The target is a RidA family protein from Actinomycetes: MARITKVTNAPAPSGRYSHAIVANGLIFCAGQGSKDPDTWVEAGLDLDEDGTIVGYDIRVQARGCFRNLSSVLASAGAGLDDVVEVNVYLVDMNDFAAMNEVFAEVFPDVQPVRTTIGVAGLPGRNFIEIRAVAVAPKPGEEQR

The starting binder is an antibody Fv: VH: EVKLVESGGDLVKPGGSLKLSCAASGFTFSSFKMSWVRQTPDKRLEWVATINSEGDDTYYPDSVKGRFTISRDNAKNTLYLQIDSLKSEDTAIYFCARFNYWLDKVYWGQGTSVTVSS VL: DIVMTQSPATLSVTPGDRVSLSCRASQTIVFFVHWYQQKSHESPRLLIKFASERASGIPSRFSGSGSGSDFTLSINSVEPEDVGVYYCQNDYQNSYTFGGGTKLEIK

Predicted structure:
Amino acid sequence: MARITKVTNAPAPSGRYSHAIVANGLIFCAGQGSKDPDTWVEAGLDLDEDGTIVGYDIRVQARGCFRNLSSVLASAGAGLDDVVEVNVYLVDMNDFAAMNEVFAEVFPDVQPVRTTIGVAGLPGRNFIEIRAVAVAPKPGEEQR
Amino acid sequence: EVKLVESGGDLVKPGGSLKLSCAASGFTFSSFKMSWVRQTPDKRLEWVATINSEGDDTYYPDSVKGRFTISRDNAKNTLYLQIDSLKSEDTAIYFCARFNYWLDKVYWGQGTSVTVSS
Amino acid sequence: DIVMTQSPATLSVTPGDRVSLSCRASQTIVFFVHWYQQKSHESPRLLIKFASERASGIPSRFSGSGSGSDFTLSINSVEPEDVGVYYCQNDYQNSYTFGGGTKLEIK
Repeated sequence: MARITKVTNAPAPSGRYSHAIVANGLIFCAGQGSKDPDTWVEAGLDLDEDGTIVGYDIRVQARGCFRNLSSVLASAGAGLDDVVEVNVYLVDMNDFAAMNEVFAEVFPDVQPVRTTIGVAGLPGRNFIEIRAVAVAPKPGEEQR
Repeated sequence: EVKLVESGGDLVKPGGSLKLSCAASGFTFSSFKMSWVRQTPDKRLEWVATINSEGDDTYYPDSVKGRFTISRDNAKNTLYLQIDSLKSEDTAIYFCARFNYWLDKVYWGQGTSVTVSS
Repeated sequence: DIVMTQSPATLSVTPGDRVSLSCRASQTIVFFVHWYQQKSHESPRLLIKFASERASGIPSRFSGSGSGSDFTLSINSVEPEDVGVYYCQNDYQNSYTFGGGTKLEIK
């Protein structure tokens, strides 16, 4: 079992958890929101002058989630093509179709199993969060 | 104002070595990954090295791996590139760069010239 | 290494023309590709990020499309100031390779 707690180009954990754990040939990734790892700002927000959210672009947020997930997978020697399971959490299920368009961009050939559910809220200013499981590379096959 | 200033370029013979420096200011240097990119005389851009914000992970293309070493000193806000076993194809202008595509801008220095000639 | 192949090498056009510049990756890079413009004696300028998102301050005549391994930069009405070299750059999994560039010229 290997713990991944430091990842280039993914946000640091906001609590006492790992970015990923490699166990039994699988990579268990922590949930990822859309936060920029350098600035700590969530993607795709429309804010008024008081900092109140007046809108958001779920496609931009979803891409942000996959950007962060891709960085976590790279730290384990894997890529998005190695993903076998994705959990999608949406604050508003009306965003499902737009999220699904981004999902198709990420997985045009690899079709991981998926669950999508509506949730009452997510940490930070996220309207989507994504969690994945991937196949770990065999020892000596890390070419990423 | 983000500012990146490279130095250390010179004329060297094949097989020689140089150490390039990049002085950074106008941003929190220790928070960002940094890169070196070179532009060859035929105007091709070539990525040559990237280092994470803490300085403990480095990435190189195959063409320079084993000959080039990127490093940083976060206390001095300085990025370095050690270039060894120089070949004629290493002749280029070397740029220090900050790539963060979440932000609207990427930043480049003005470059330092390295010429490898017998 | 992920190899980025750009075509054509040179494109000669008349102002007002619609043009498309091609960039192909040697493997899927999803949408992790960026486009730069370099004018004579200047640093490269970011045009498009993540395949299709226009960078701040970039005119609407520039657009990007594609996903996977085939990407296109389009200019829907070329202006004289668009002369320069255009590069794509991979940004997948800590690899940052550039394409060979497409030189845009005015006839």

Numbering is sequential along each chain. Antibody residues are marked heavy or light, and unmarked residues are the target's. All structures and outcomes here are computed predictions, with nothing measured.

The site has three parts. The K6–N9 loop meets heavy K33, heavy N52, heavy D56 and light Y96. An acidic loop around D36 and D38 faces CDR-H1 and CDR-H3. A helical surface bearing R63, R67 and V106 lies against the light chain, and heavy W102 bridges it to the acidic loop. Each trial mutates the parent sequence, meaning the best design so far.

Trial 1 combines heavy F32L, heavy D56E and heavy Y59W. The phenylalanine rests against D38, the aspartate forms a salt bridge with K6, and the tyrosine grazes T8. The variant ranks far lower. It has no reliably modelled pose, so contacts cannot say which mutation is responsible.

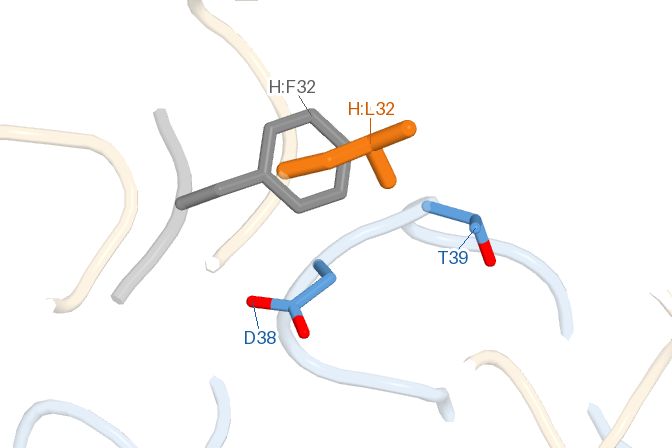
Heavy F32L beside D38 and T39, with the old side chain gray, the new one orange and target residues blue. Here and below, any dashes link polar atoms that lie close in one sampled model; the text follows the consensus of the predictions, so the two can differ.

Trial 2 makes heavy W102F, where the tryptophan touches D36, P37, A43 and R67. The result is a predicted loss. Phenylalanine keeps most of these neighbours and adds K35, but gives up P37. The larger indole ring probably fills the space between loop and helix better.

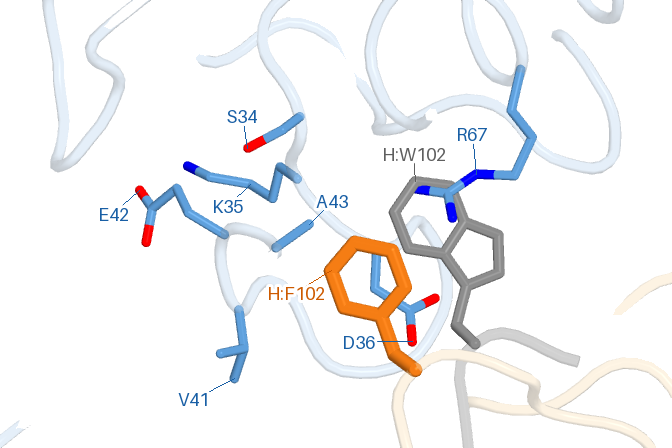
Heavy W102F among K35, D36, A43 and R67.

Trial 3 makes heavy K105M, at a CDR-H3 position with no lasting target contact. It comes out ahead in the prediction and joins the parent sequence. Methionine makes no steady contact here either, so contacts do not explain the gain. Removing the charge may help the antibody loop settle.

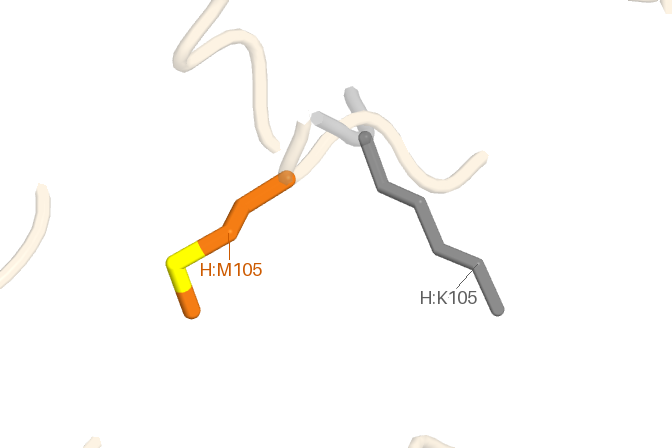
Heavy K105M, with no target residue close enough to draw.

Trial 4 combines heavy S31G, heavy K33Y and heavy L103F. The serine brushes D38 and T39, the lysine lies near the like-charged R67 and hydrogen-bonds to D38 through its own backbone, and the leucine lies against D36, T39 and V41. The variant is far inferior by the score. The pose shifts, leaving all three new residues by T8 or N9, and heavy N100 loses its hydrogen bond to D36. The added rings may be too bulky for the original arrangement, though neither is tested alone.

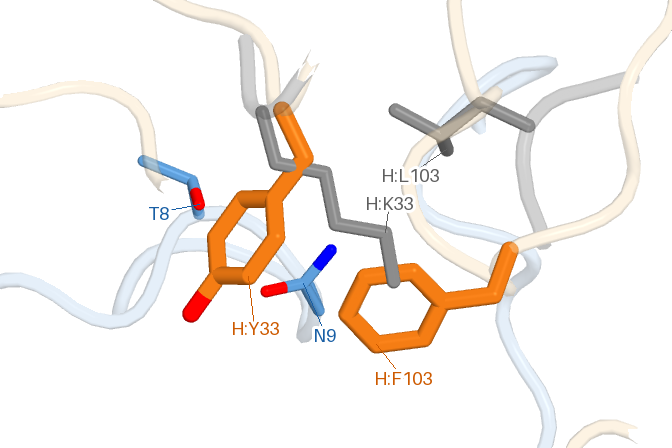
Heavy K33Y and heavy L103F near T8 and N9, with the old binder laid onto the new pose.

Trial 5 makes light S95Q, replacing a CDR-L3 serine that has no regular partner on the target. The ranking is essentially unchanged, and the parent sequence stays. Glutamine finds no partner either. Heavy-chain contacts appear along the K6–N9 loop while light Q93 loses its hydrogen bonding to S70, changes that may cancel.

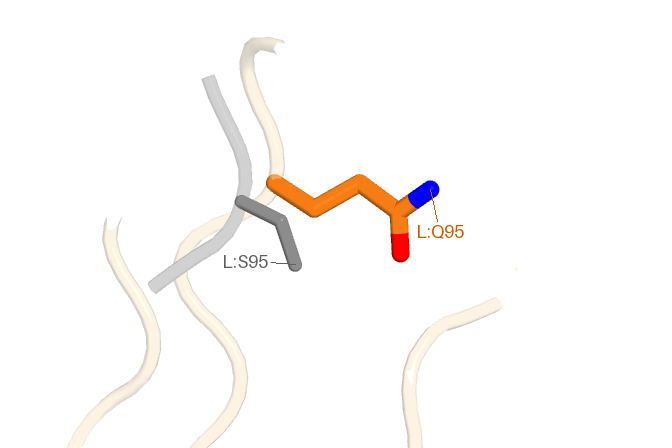
Light S95Q, with no target residue within drawing range.

Trial 6 combines heavy F32V, heavy W102N and light E53T. The phenylalanine contacts D38 and T39, the tryptophan contacts G64 and R67, and the glutamate pairs with R63. The predicted loss is large, and no dependable pose emerges. Removing two aromatic side chains and a salt bridge together plausibly strips away too much interface.

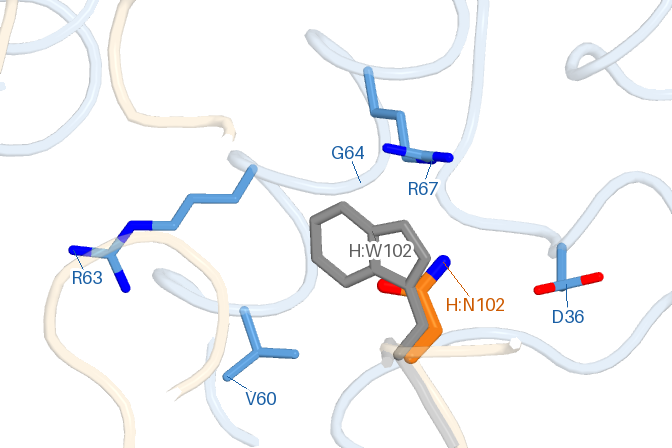
Heavy W102N with D36, R63, G64 and R67.

Trial 7 makes heavy L103S, replacing the leucine that lies against D36, T39 and V41. The variant is predicted to bind better and becomes the parent sequence. Serine holds no steady contact, but neighbouring heavy W102 now reaches P37. A small polar residue may suit the edge of this acidic loop and leave the tryptophan room to settle.

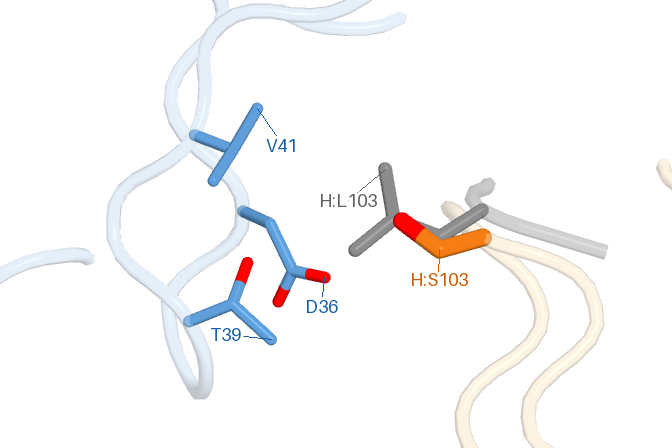
Heavy L103S beside D36, T39 and V41.

Trial 8 combines heavy K33Y, heavy N100R and light F31Q. The lysine touches N9, the asparagine hydrogen-bonds to D36 and D38, and the phenylalanine covers R63, E105 and V106. The variant comes out far behind in the prediction, without a trustworthy pose. Arginine complements the aspartates in charge but may be too long for the asparagine's place, and either of the other mutations could also be responsible.

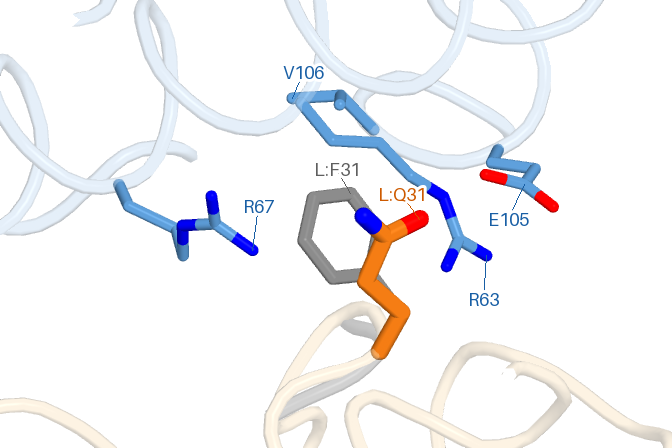
Light F31Q near R63, E105 and V106, with the variant laid onto the earlier pose.

Trial 9 makes heavy W102S. The tryptophan now nestles between S34–P37 and A43 on the loop side and G64, R67 and N68 on the helix. The variant ranks lower. Serine touches D36 and hydrogen-bonds to R67, while heavy S103 gains hydrogen bonds to D36 and T39. These apparently cannot replace the broad packing of a ring, perhaps because polar groups must give up water to pair.

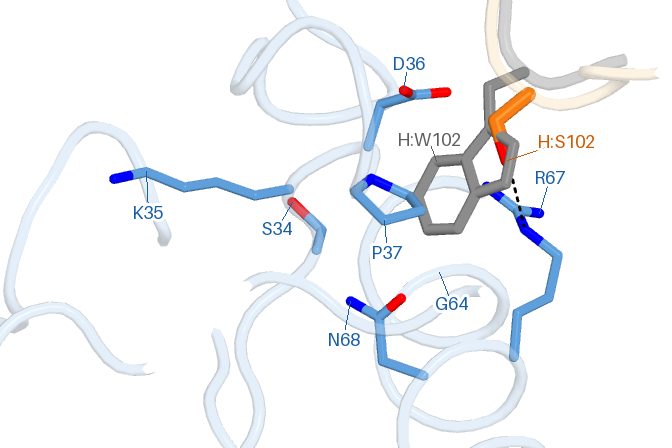
Heavy W102S among D36, P37, G64 and R67.

Trial 10 combines heavy S31T, heavy W102F and light Q93G. The serine skims D38, the tryptophan fills the same pocket, and the glutamine touches A74 and hydrogen-bonds to the backbones of S70 and A78. The prediction is roughly level, so none is kept. Threonine still skims D38, phenylalanine loses P37 and N68, and glycine only grazes A74 and R144. Since heavy W102F alone was a loss in an earlier parent sequence, new hydrogen bonds elsewhere, such as heavy S103 to D36, may compensate here.

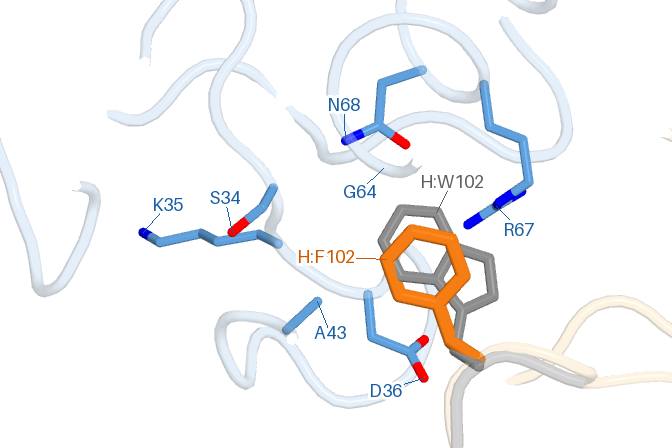
Heavy W102F with S34, D36, A43, R67 and N68.

Trial 11 combines heavy K33G, heavy E54A and light S95Q. The lysine touches N9, the glutamate forms a salt bridge with K6, and the serine has no stable contact. The variant is superior by the score, and all three mutations carry forward. Glycine just brushes D38, and the other new residues engage nothing steadily. However, heavy N52 gains a hydrogen bond to the V7 backbone, and heavy D57 meets K6 and pairs with R144. Trimming long side chains may let CDR-H2 seat better, but the credit belongs to the set.

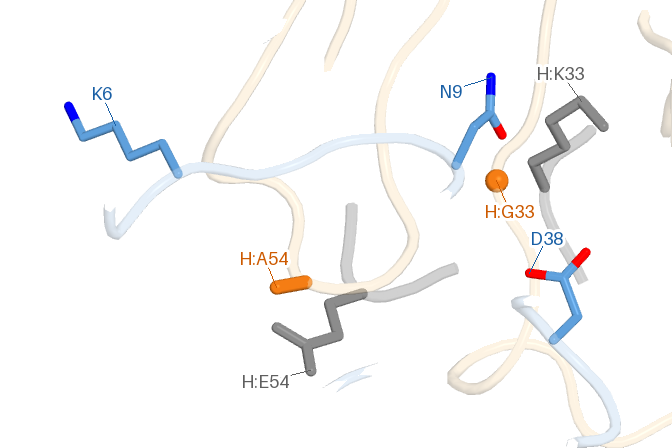
Heavy K33G and heavy E54A with K6, N9 and D38.

Trial 12 combines heavy F32L, heavy N100G and light V30I. The phenylalanine leans on D38, the asparagine bonds to D36 and D38, and the valine touches V106. The variant is predicted to bind much worse. Leucine retains D38 and isoleucine adds L80, but glycine loses the asparagine's hydrogen bonds, and the new CDR-H2 contacts disappear. A looser hold on the acidic loop is one likely cause, despite a new salt bridge from heavy R98 to D38.

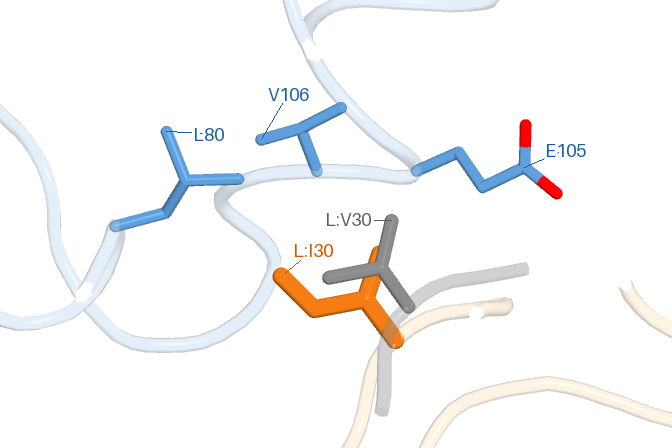
Light V30I beside L80, E105 and V106.

Trial 13 combines heavy D56Y, light F31Y and light Y96L. The aspartate touches K6, the phenylalanine covers R63, E105 and V106, and the tyrosine hydrogen-bonds to N9. A large predicted loss follows. Heavy Y56 still touches K6, light Y31 gains a hydrogen bond to the R63 backbone but leaves V106, and light L96 loses N9. Heavy N52 and heavy D57 also lose contacts, suggesting that the set disturbs the grip on the K6–N9 loop.

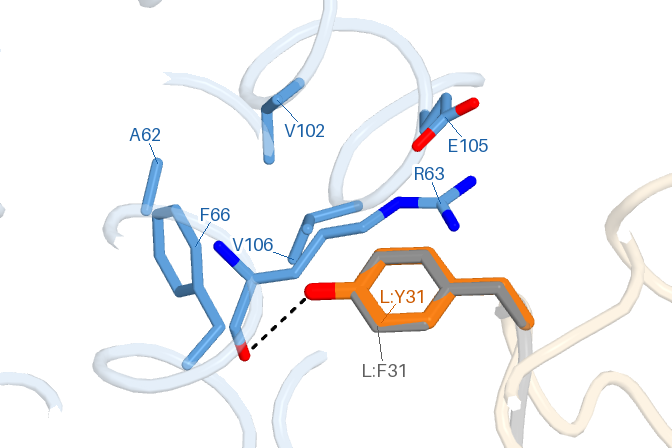
Light F31Y among R63, F66, E105 and V106.

Trial 14 combines heavy Y59N, heavy S103Y and light A51P. The tyrosine lies against T8 and R144, the serine grazes D36, and the alanine has no persistent contact. The variant ranks far lower, and its pose is too uncertain to interpret. Bulk at heavy position 103 may again be unwelcome, although losing the heavy Y59 ring or straining CDR-L2 with proline could matter as much.

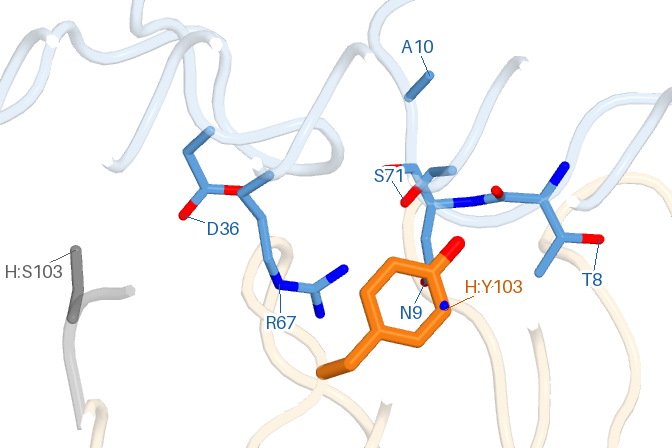
Heavy S103Y with N9, D36 and R67, the variant laid onto the earlier pose.

The best design is that of trial 11, which ranks far above the start and has a confidently predicted interface. It carries heavy K33G, heavy E54A, heavy L103S, heavy K105M and light S95Q: VH: EVKLVESGGDLVKPGGSLKLSCAASGFTFSSFGMSWVRQTPDKRLEWVATINSAGDDTYYPDSVKGRFTISRDNAKNTLYLQIDSLKSEDTAIYFCARFNYWSDMVYWGQGTSVTVSS VL: DIVMTQSPATLSVTPGDRVSLSCRASQTIVFFVHWYQQKSHESPRLLIKFASERASGIPSRFSGSGSGSDFTLSINSVEPEDVGVYYCQNDYQNQYTFGGGTKLEIK

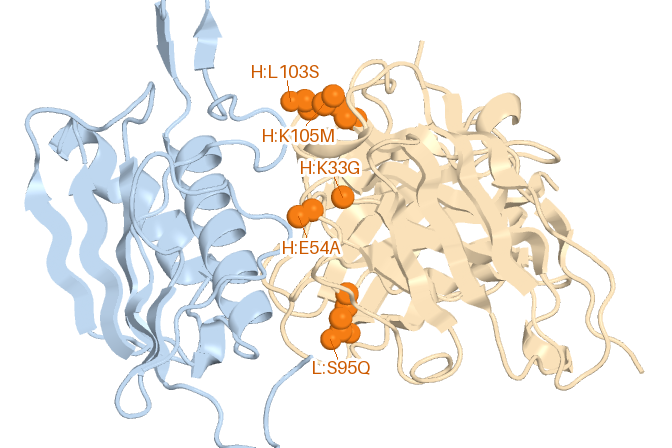
The whole final complex, with the target pale blue, the binder pale orange and side chains that differ from the start as orange spheres.

The predictions favor a large aromatic at heavy position 102, preferably tryptophan, between the acidic loop and R67. Along that loop, heavy N100 hydrogen-bonds to D36 and D38, while heavy F32 rests on D38 and heavy M105 reaches T39 in the final model. The helical surface takes hydrophobic side chains from light V30, light F31, light F32 and light F50, with acidic light D91 pairing with R67. The K6–N9 loop takes hydrogen bonds from heavy N52, heavy D57, light N94 and light Y96, and heavy D57 also pairs with R144. Most of these roles rest on modelled contacts, without single mutations to test them.

Around this core, the predictions favor a small polar residue at heavy 103, methionine over lysine at heavy 105 and, as a set with light Q95, small residues at heavy 33 and heavy 54. They disfavor trading the central ring for a small polar group, as well as combinations that add bulk at heavy 33 or heavy 103 or remove the hydrogen bonds of heavy N100 or light Y96.